Reading an antibody interface with cytochrome cL

The target is a methanol dehydrogenase-like protein, cytochrome cL, from Pseudomonadota: MAYKVVDGSKVDANTFQGWKTWRALACERCHGAQQQGMVGPSLVEAFKTLDKNEFHRTVFGGRVDKGMPDFSSSQMMQKNWENLYAYLKGRSDGQIKPGDLQSIDAK

The starting binder is an antibody Fv: VH: QVQLVQSGAEVVKPGASVKVSCKASGYTITDSIIHWVRQAPGQGLEWIGSIIPILERRNYAQKFQGRATLTVDTSISTAYMELSRLRSDDTAVYYCTRENLTSDNLKIVWGKGTTVTVSS VL: DIVMTQTPLSLSVTPGQPASISCKSSQSVTSSSGNTFFSWYLQKPGQSPQSLIYKGSNRVSGVPDRFSGSGSGTDFTLKISRVEAEDVGVYYCGQNLFFRLTFGSGTKVEIK

Folding the sequences together gives this model.
Amino acid sequence: MAYKVVDGSKVDANTFQGWKTWRALACERCHGAQQQGMVGPSLVEAFKTLDKNEFHRTVFGGRVDKGMPDFSSSQMMQKNWENLYAYLKGRSDGQIKPGDLQSIDAK
Amino acid sequence: QVQLVQSGAEVVKPGASVKVSCKASGYTITDSIIHWVRQAPGQGLEWIGSIIPILERRNYAQKFQGRATLTVDTSISTAYMELSRLRSDDTAVYYCTRENLTSDNLKIVWGKGTTVTVSS
Amino acid sequence: DIVMTQTPLSLSVTPGQPASISCKSSQSVTSSSGNTFFSWYLQKPGQSPQSLIYKGSNRVSGVPDRFSGSGSGTDFTLKISRVEAEDVGVYYCGQNLFFRLTFGSGTKVEIK
């Protein structure tokens, strides 16, 4: 599994960084706050078939002609794209609930 | 360094149109949201509309629907705002602004403004 | 559109004293994921507006630390801990939650 989750809202440290990346890059402006889709497609649906390699191609310039920005110059995306994938996969699988998350390692 | 360079002052007659340009340097215009805002003498800030080049989307304030047209030429990194059927109360300073879609920084950067005077 | 209500409309301050400006939005500009799409701008006399605070509380680089932004959801405050002569101008709040931008009516700050 790309992620570990407890009670739908406590996730491993990498997946927690993925959720922070989702927020920081304001992906909700196009995909909706719960990834349900808006001007951009539903990610909870897309990730049912979108694998990690295709996600990488998508965020790094593969969908500019479809309206998805090229994040190649984003240091945050370069650093965290795998963490973002893990978060979105967990959302699409129905294992991670919408809303605020905590790290499993939080005290 | 992000900079927005706007075209020079315009004096136009009522009923005419004006087209203001906004050239971007230090960033790719396709990953931007460009807003246009005006300020009449002694008045506050009034949003005209926005253009999001990568989404091919334009949004207009209701007051400007049908009079304002926002375009972009990505080959020269330049956004344009055209306002038609000008009236004396369209006299204002017109600003372009930019947000970056691919940054964690949601800061808005402002151009210096273009004065448009509508005079009979 | 989201309406921004700014108070007071003007403020006359003795140099070195604090100032506080309030802005309320007609609906939350803090998303369910915690992003705050709210900014403060300053327009000094004869100049274009400039960003002071973004994301509700983040100072733009070069803005003195006597400026602070606070709040979330619908209620926001800009504080200037010690007003200086260079702080004179009109302060605007604004939201950029979606692809639309709306502003408060402005607060004119001047020195007594």
């Amino acid at each position: 599994m790309a992620y570990k989750v407890v009670d739908g809202s406590k996730v491993d440290a990498n997946t927690f960084q993925g959720w922070k990346t989702w927020r920081a890059l304001a992906c909700e402006r196009c995909h909706g706050a719960q990834q349900q889709g808006m001007v951009g497609p539903s990610l909870v649906e897309a990730f049912k078939t979108l694998d990690k390699n295709e996600f990488h191609r998508t965020v790094f310039g593969g969908r500019v002609d479809k309206g998805m920005p090229d994040f190649s110059s984003s240091q945050m995306m370069q650093k965290n794209w795998e963490n973002l994938y893990a978060y979105l996969k967990g959302r699409s699988d129905g294992q991670i609930k919408p809303g605020d998350l905590q790290s499993i390692d939080a005290k | 360094q992000v900079q927005l360079v706007q075209s020079g002052a315009e004096v136009v007659k009522p009923g005419a149109s004006v087209k203001v340009s906004c050239k971007a340097s230090g960033y790719t215009i396709t990953d931007s949201i460009i807003h246009w805002v005006r300020q009449a003498p002694g008045q506050g800030l009034e949003w005209i509309g926005s253009i999001i080049p990568i989404l091919e989307r334009r949004n207009y304030a209701q007051k400007f629907q049908g009079r304002a047209t926002l375009t972009v030429d990505t080959s020269i990194s330049t956004a344009y705002m055209e306002l038609s059927r000008l009236r004396s109360d369209d006299t204002a300073v017109y600003y372009c602004t930019r947000e970056n879609l691919t940054s964690d920084n949601l800061k808005i950067v402002w151009g210096k403004g273009t004065t448009v005077t509508v005079s009979s | 559109d989201i309406v921004m209500t700014q108070t007071p409309l003007s403020l006359s301050v003795t140099p070195g004293q604090p100032a506080s400006i309030s802005c309320k939005s007609s609906q939350s500009v803090t998303s369910s994921s915690g992003n705050t799409f709210f900014s403060w701008y300053l327009q000094k006399p004869g100049q274009s507006p400039q960003s002071l605070i973004y994301k509700g509380s983040n100072r733009v680089s070069g803005v003195p630390d006597r400026f602070s932004g606070s709040g979330s959801g619908t209620d926001f405050t800009l504080k200037i801990s010690r007003v200086e002569a260079e702080d004179v101008g009109v302060y605007y709040c604004g939201q950029n939650l979606f692809f639309r931008l709306t502003f408060g009516s402005g607060t004119k700050v001047e020195i007594k």

Residues are numbered sequentially along each chain, without an antibody numbering scheme. HC and LC mark the binder's heavy and light chains, and residues without either prefix belong to the target. Every structure and binding effect here is computed, and none is measured.

The site combines helices and loops. On its polar side, LC S31, S33 and N35 hydrogen-bond to helical E28, and HC E99 forms a salt bridge with R29. On its more hydrophobic side, the heavy chain lies against V39, V64, G67, P69, F71 and M76. Each variant is built on, and compared with, the best design so far, which we call the working design.

1. LC F99, in CDR-L3, only grazes target R29, C30 and V39. Does LC F99S improve recognition of the target? No, predicted recognition is far worse, and we keep the starting design. The variant has no reliable bound pose. Such light contacts hardly explain the loss, but the ring may fill space or support its loop in a way that a small, polar serine cannot.

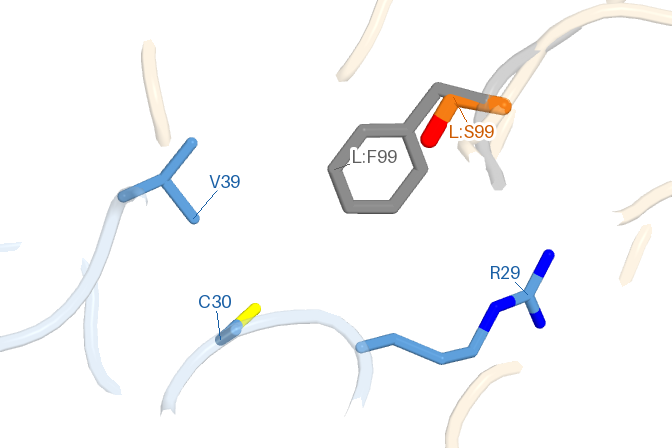
LC F99S, overlaid on the earlier design's pose, near target R29, C30 and V39, with the old side chain gray, the new one orange and target residues blue. Each close-up shows one of several predicted models, with close polar atoms joined by dashes; the text goes by what most predictions agree on, which may be fewer bonds.

2. HC L106, in CDR-H3, just reaches target A26 and R29. Where does HC L106W stand against the working design? Ahead in predicted binding, so the substitution is carried forward. Tryptophan packs against A26, and HC L55 gains contact with V39. The broad indole ring probably covers surface that leucine could barely reach.

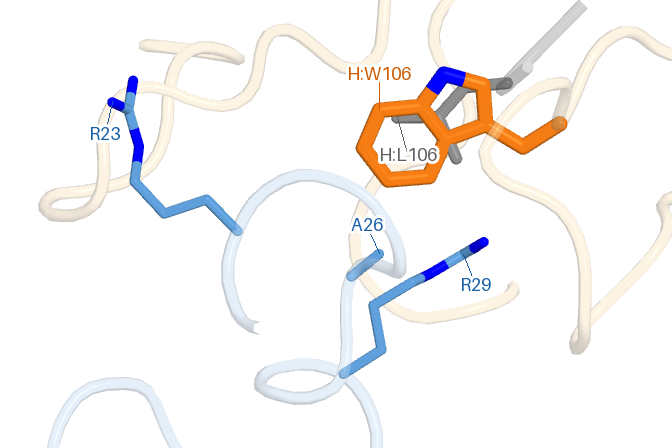
HC L106W with target R23, A26 and R29.

3. HC T102, also in CDR-H3, rests on target P69 and F71. Is HC T102L worth pursuing? No, it is predicted to bind far worse and is dropped. No trustworthy pose emerges. Leucine might seem a natural partner for two nonpolar rings, but this spot may need the shorter, beta-branched shape of threonine, or its hydroxyl.

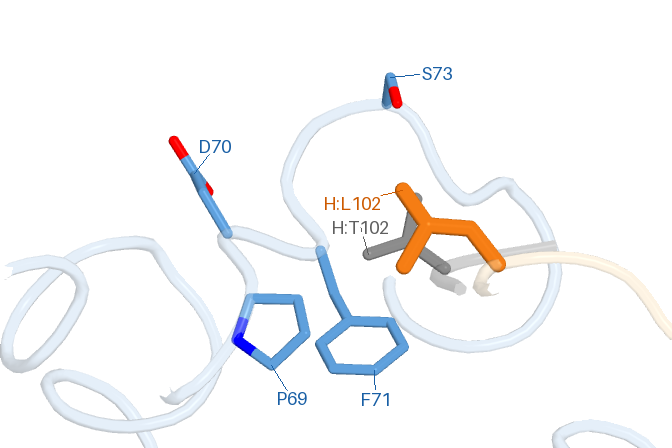
HC T102L with target P69, D70, F71 and S73.

4. HC L55, in CDR-H2, lies against target V39 and G67. Does HC L55T confer better recognition? No, modelled recognition falls sharply, and leucine stays. The complex cannot be placed with confidence. Threonine is shorter and more polar, so it probably fails to span the nonpolar surface between these two target loops.

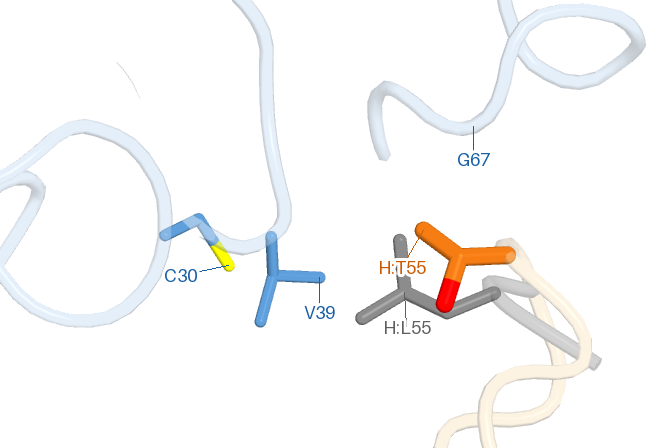
HC L55T with target C30, V39 and G67.

5. LC S32, in CDR-L1, brushes target A33. How does LC S32K compare with the working design? About level in predicted binding, and we retain serine. Lysine skims A33 and Q34 without forming a firm interaction. The position likely faces enough solvent to accept a long, charged side chain while gaining nothing from it.

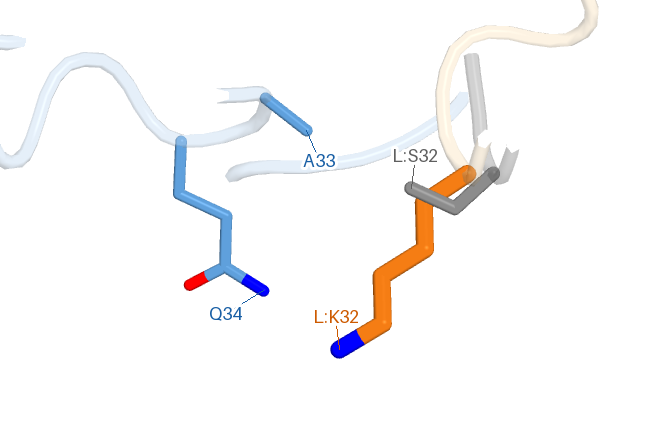
LC S32K with target A33 and Q34.

6. LC K55, in CDR-L2, makes only marginal contact with target A24. Is LC K55L worth pursuing? No, it is expected to bind worse and is set aside. Leucine has no steady contact with the target, although HC W106 now packs on L25. These small shifts do not explain the decline; lysine may help indirectly, through its charge or its effect on neighboring loops.

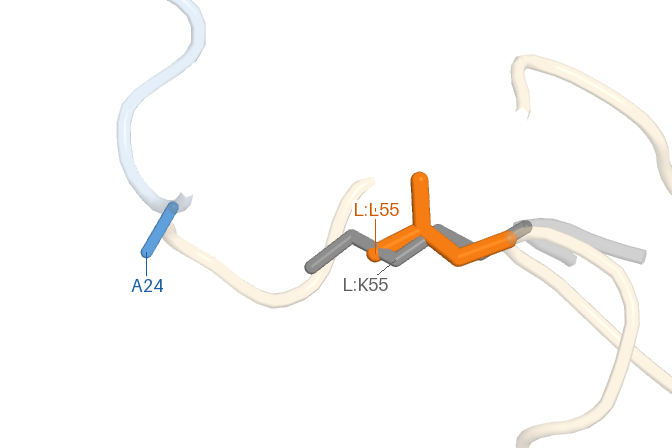
LC K55L with target A24.

7. Back in CDR-H2, HC L55 still packs on target V39 and G67. Does HC L55A improve recognition? No, the prediction is far worse, and the working design stands. Again there is no dependable pose. Alanine adds no polar group, so the loss of leucine's reach and bulk is the simplest account of both this result and the threonine one.

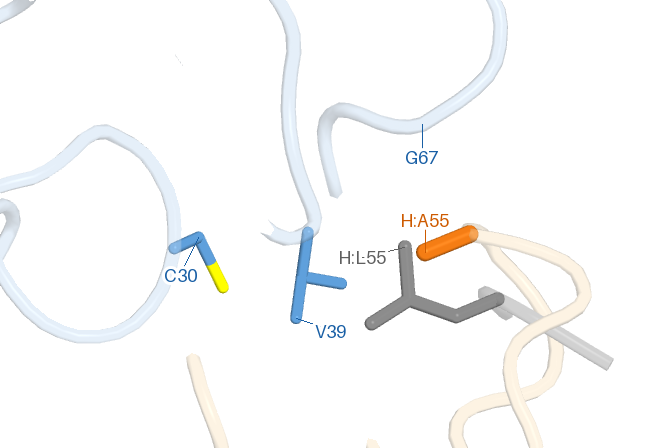
HC L55A with target C30, V39 and G67.

8. LC S31, in CDR-L1, hydrogen-bonds to target E28. Where does LC S31T stand? Ahead in modelled binding, and it becomes the working design, alongside HC L106W. Threonine keeps the hydrogen bond and also packs against E28. The likely benefit is an extra methyl group that adds contact without giving up the hydroxyl.

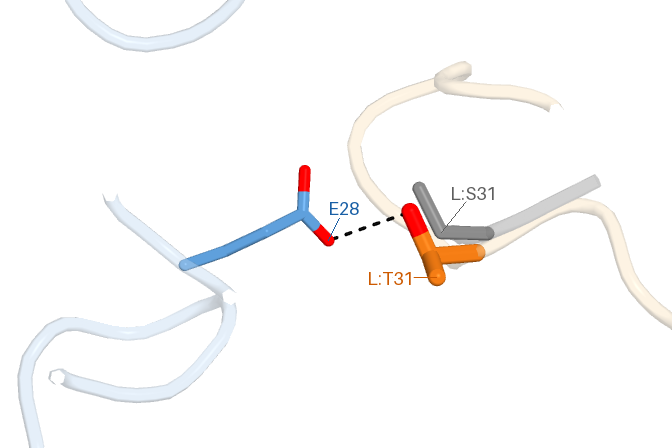
LC S31T with target E28.

9. HC D104, in CDR-H3, sits against target A24 and M76. Is HC D104M worth pursuing? No, computed binding is far worse, so it is discarded. Methionine keeps M76 but trades A24 for L25, and HC W106 loses a hydrogen bond that it makes to the A24 backbone in the working design. The longer side chain may push the loop out of position, even though its chemistry suits these nonpolar neighbors.

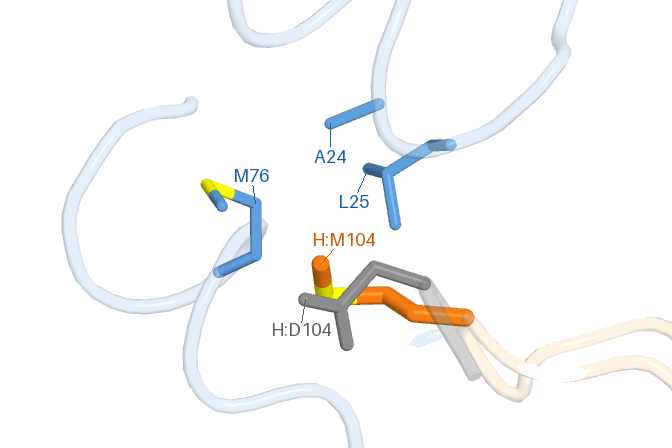
HC D104M with target A24, L25 and M76.

10. In CDR-H2, HC L55 contacts target V39 and G67, while HC R57 also leans on V39. Does HC L55V/R57G improve recognition? No, predicted recognition is much poorer, and neither substitution is kept. The model finds no convincing pose. Shortening both side chains probably uncovers V39. That fits the earlier results at HC L55, but we cannot divide the loss between the two substitutions.

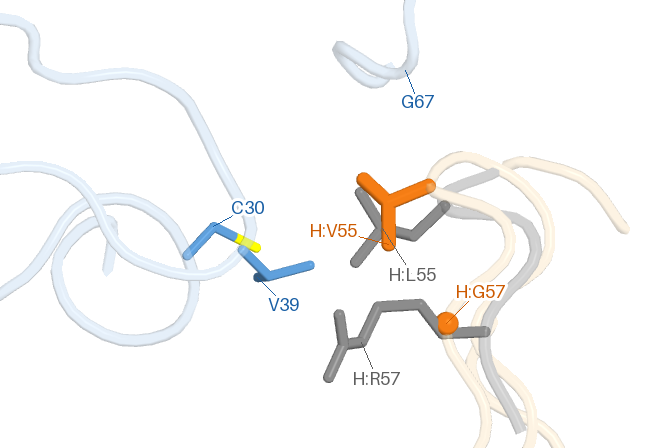
HC L55V/R57G with target C30, V39 and G67.

11. LC S33, in CDR-L1, packs on target R23. Where does LC S33D fall relative to the working design? Behind in predicted binding, so serine remains. Aspartate hydrogen-bonds to W22, makes a backbone hydrogen bond with R23, and packs on R23 and E28. It also brings a negative charge close to E28, and that repulsion plausibly outweighs the added contacts.

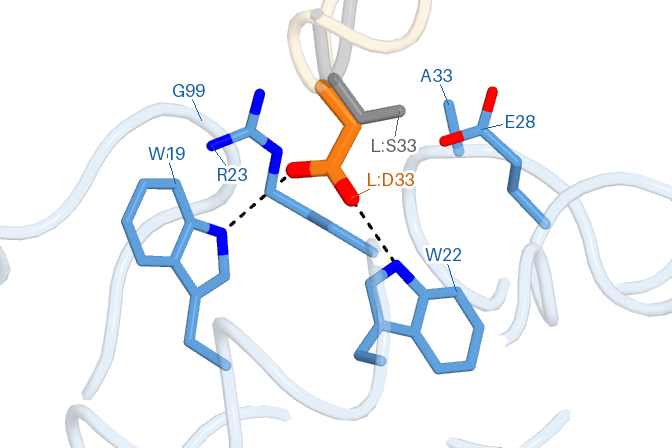
LC S33D with target W19, W22, R23, E28, A33 and G99.

12. LC S33 rests against target R23, and LC K55 lightly touches A24. Is LC S33P/K55P worth pursuing? No, it is modelled to bind far worse and goes no further. LC P33 packs on R23 and makes a backbone hydrogen bond with it, while LC P55 has no lasting target contact. HC D104 loses A24 and M76, and HC W106 loses its bond to the A24 backbone. Proline restricts backbone shape, so either substitution could have disturbed the adjacent CDR-H3; losing the lysine may also matter, as it did earlier.

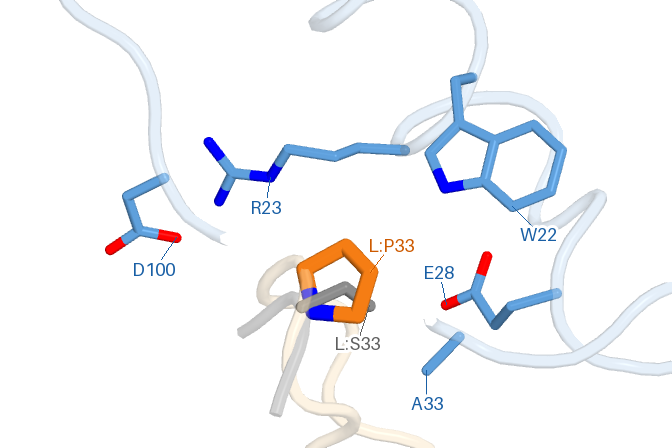
LC S33P, from the LC S33P/K55P variant, with target W22, R23, E28, A33 and D100.

13. HC D104 packs on target A24 and M76, and LC N96, in CDR-L3, makes a backbone hydrogen bond with R29. Does HC D104S/LC N96R improve recognition? Yes, predicted recognition improves, and both substitutions join the working design. Serine keeps A24 and M76, while arginine gives up the hydrogen bond and puts a positive charge near R29. LC G34 gains a backbone hydrogen bond with R23, and HC T102 loses P69. A small, neutral serine may suit its nonpolar surroundings better than aspartate, but neither substitution is tried alone, and the contacts show no clear benefit from arginine.

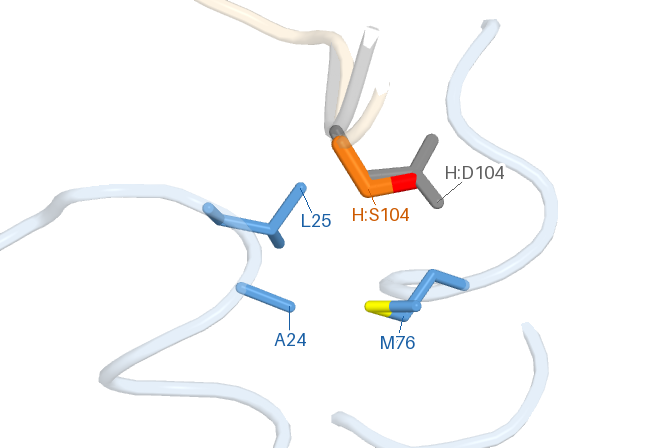
HC D104S, from the HC D104S/LC N96R variant, with target A24, L25 and M76.

14. HC I54, in CDR-H2, packs on target V64, G67 and P69; HC W106 packs on A26 and bonds to the A24 backbone. Where does HC I54M/W106S stand? Far behind in predicted binding, and it is not adopted. Methionine misses V64, and the new serine has no steady target contact. Elsewhere, HC L101 loses P69, HC S104 loses M76, and LC S33 loses a hydrogen bond to E28. In exchange, HC L55 reaches C30, HC T102 regains P69, and HC S104 bonds to the R23 backbone. Losing the tryptophan's coverage is a plausible cause, though methionine may contribute too.

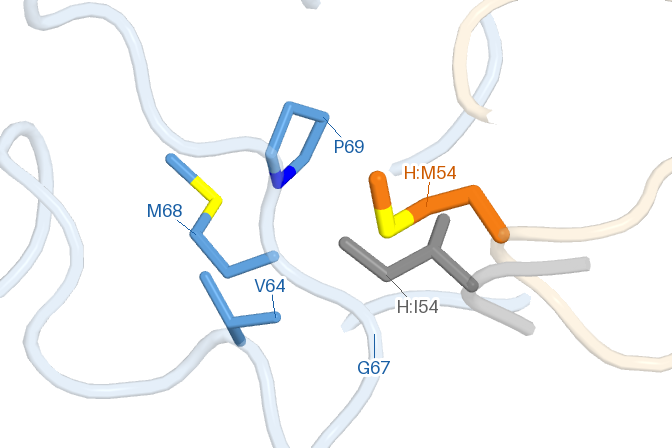
HC I54M, from the HC I54M/W106S variant, with target V64, G67, M68 and P69.

15. LC G34, in CDR-L1, makes a backbone hydrogen bond with target R23. Is LC G34S worth pursuing? Not for binding, which is predicted to be about the same, so glycine stays. Serine preserves that bond and adds one to target D100. An exposed hydrogen bond may do little more than replace one with water.

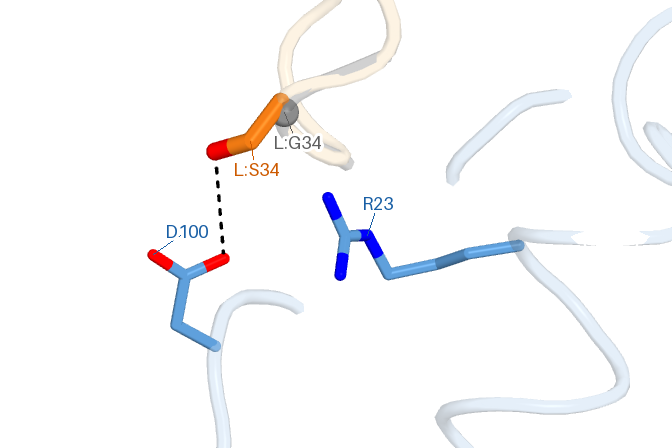
LC G34S with target R23 and D100.

16. HC W106 holds target A26 and the A24 backbone. LC N35, in CDR-L1, packs on R23 and E28 and hydrogen-bonds to both, to R23 through the target's backbone. Does HC W106Y/LC N35R improve recognition? No, computed recognition is far worse, and the working design is unchanged. No credible pose is found. Tyrosine may not reproduce the indole's geometry, and arginine may be too long for asparagine's close-fitting network; either or both could be responsible.

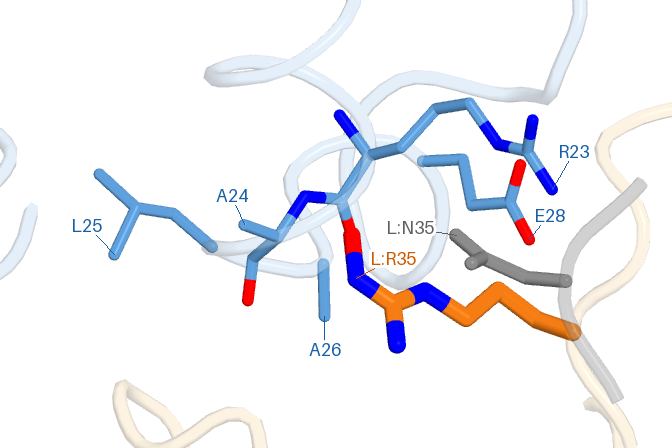
LC N35R, from the HC W106Y/LC N35R variant, with target R23, A24, L25, A26 and E28.

The best design carries HC D104S/L106W and LC S31T/N96R. It has a confidently modelled interface and is predicted to bind far better than the starting antibody.

Its sequence is: VH: QVQLVQSGAEVVKPGASVKVSCKASGYTITDSIIHWVRQAPGQGLEWIGSIIPILERRNYAQKFQGRATLTVDTSISTAYMELSRLRSDDTAVYYCTRENLTSSNWKIVWGKGTTVTVSS VL: DIVMTQTPLSLSVTPGQPASISCKSSQSVTTSSGNTFFSWYLQKPGQSPQSLIYKGSNRVSGVPDRFSGSGSGTDFTLKISRVEAEDVGVYYCGQRLFFRLTFGSGTKVEIK

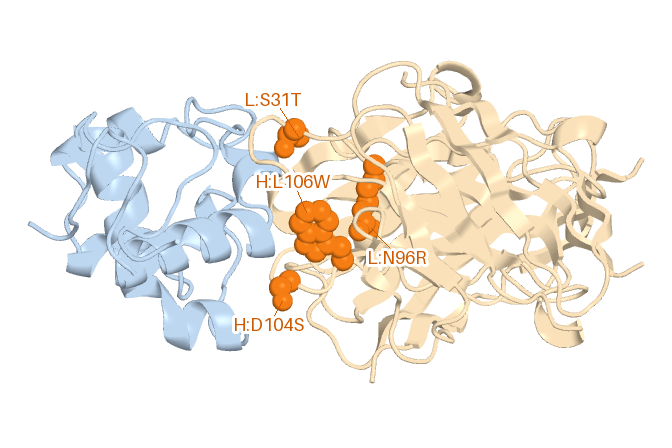
The final complex, with the target pale blue, the binder pale orange and the side chains that differ from the start shown as orange spheres.

What does this target want from a binder? Around R23 and E28, the predictions favor compact, neutral hydrogen-bonding residues: LC T31, S33 and N35. R29 pairs with acidic HC E99 and is flanked by aromatic LC F37 and F99. Near A24, A26 and M76, the favored arrangement is a large tryptophan at HC 106 and a small residue at HC 104, with the caveat that HC S104 is assessed only together with LC R96. The surface formed by V39, V64, G67, P69 and F71 is met by HC I54, L55, R57, L101 and T102, where every variant tried is predicted to lose ground.

The predictions argue against shrinking HC L55 or LC F99, putting longer hydrophobic side chains at HC 102 or 104, placing an acid beside E28, and replacing LC K55 with leucine or introducing the pair of light-chain prolines. LC 32 and 34 accept the substitutions tried, with no predicted gain.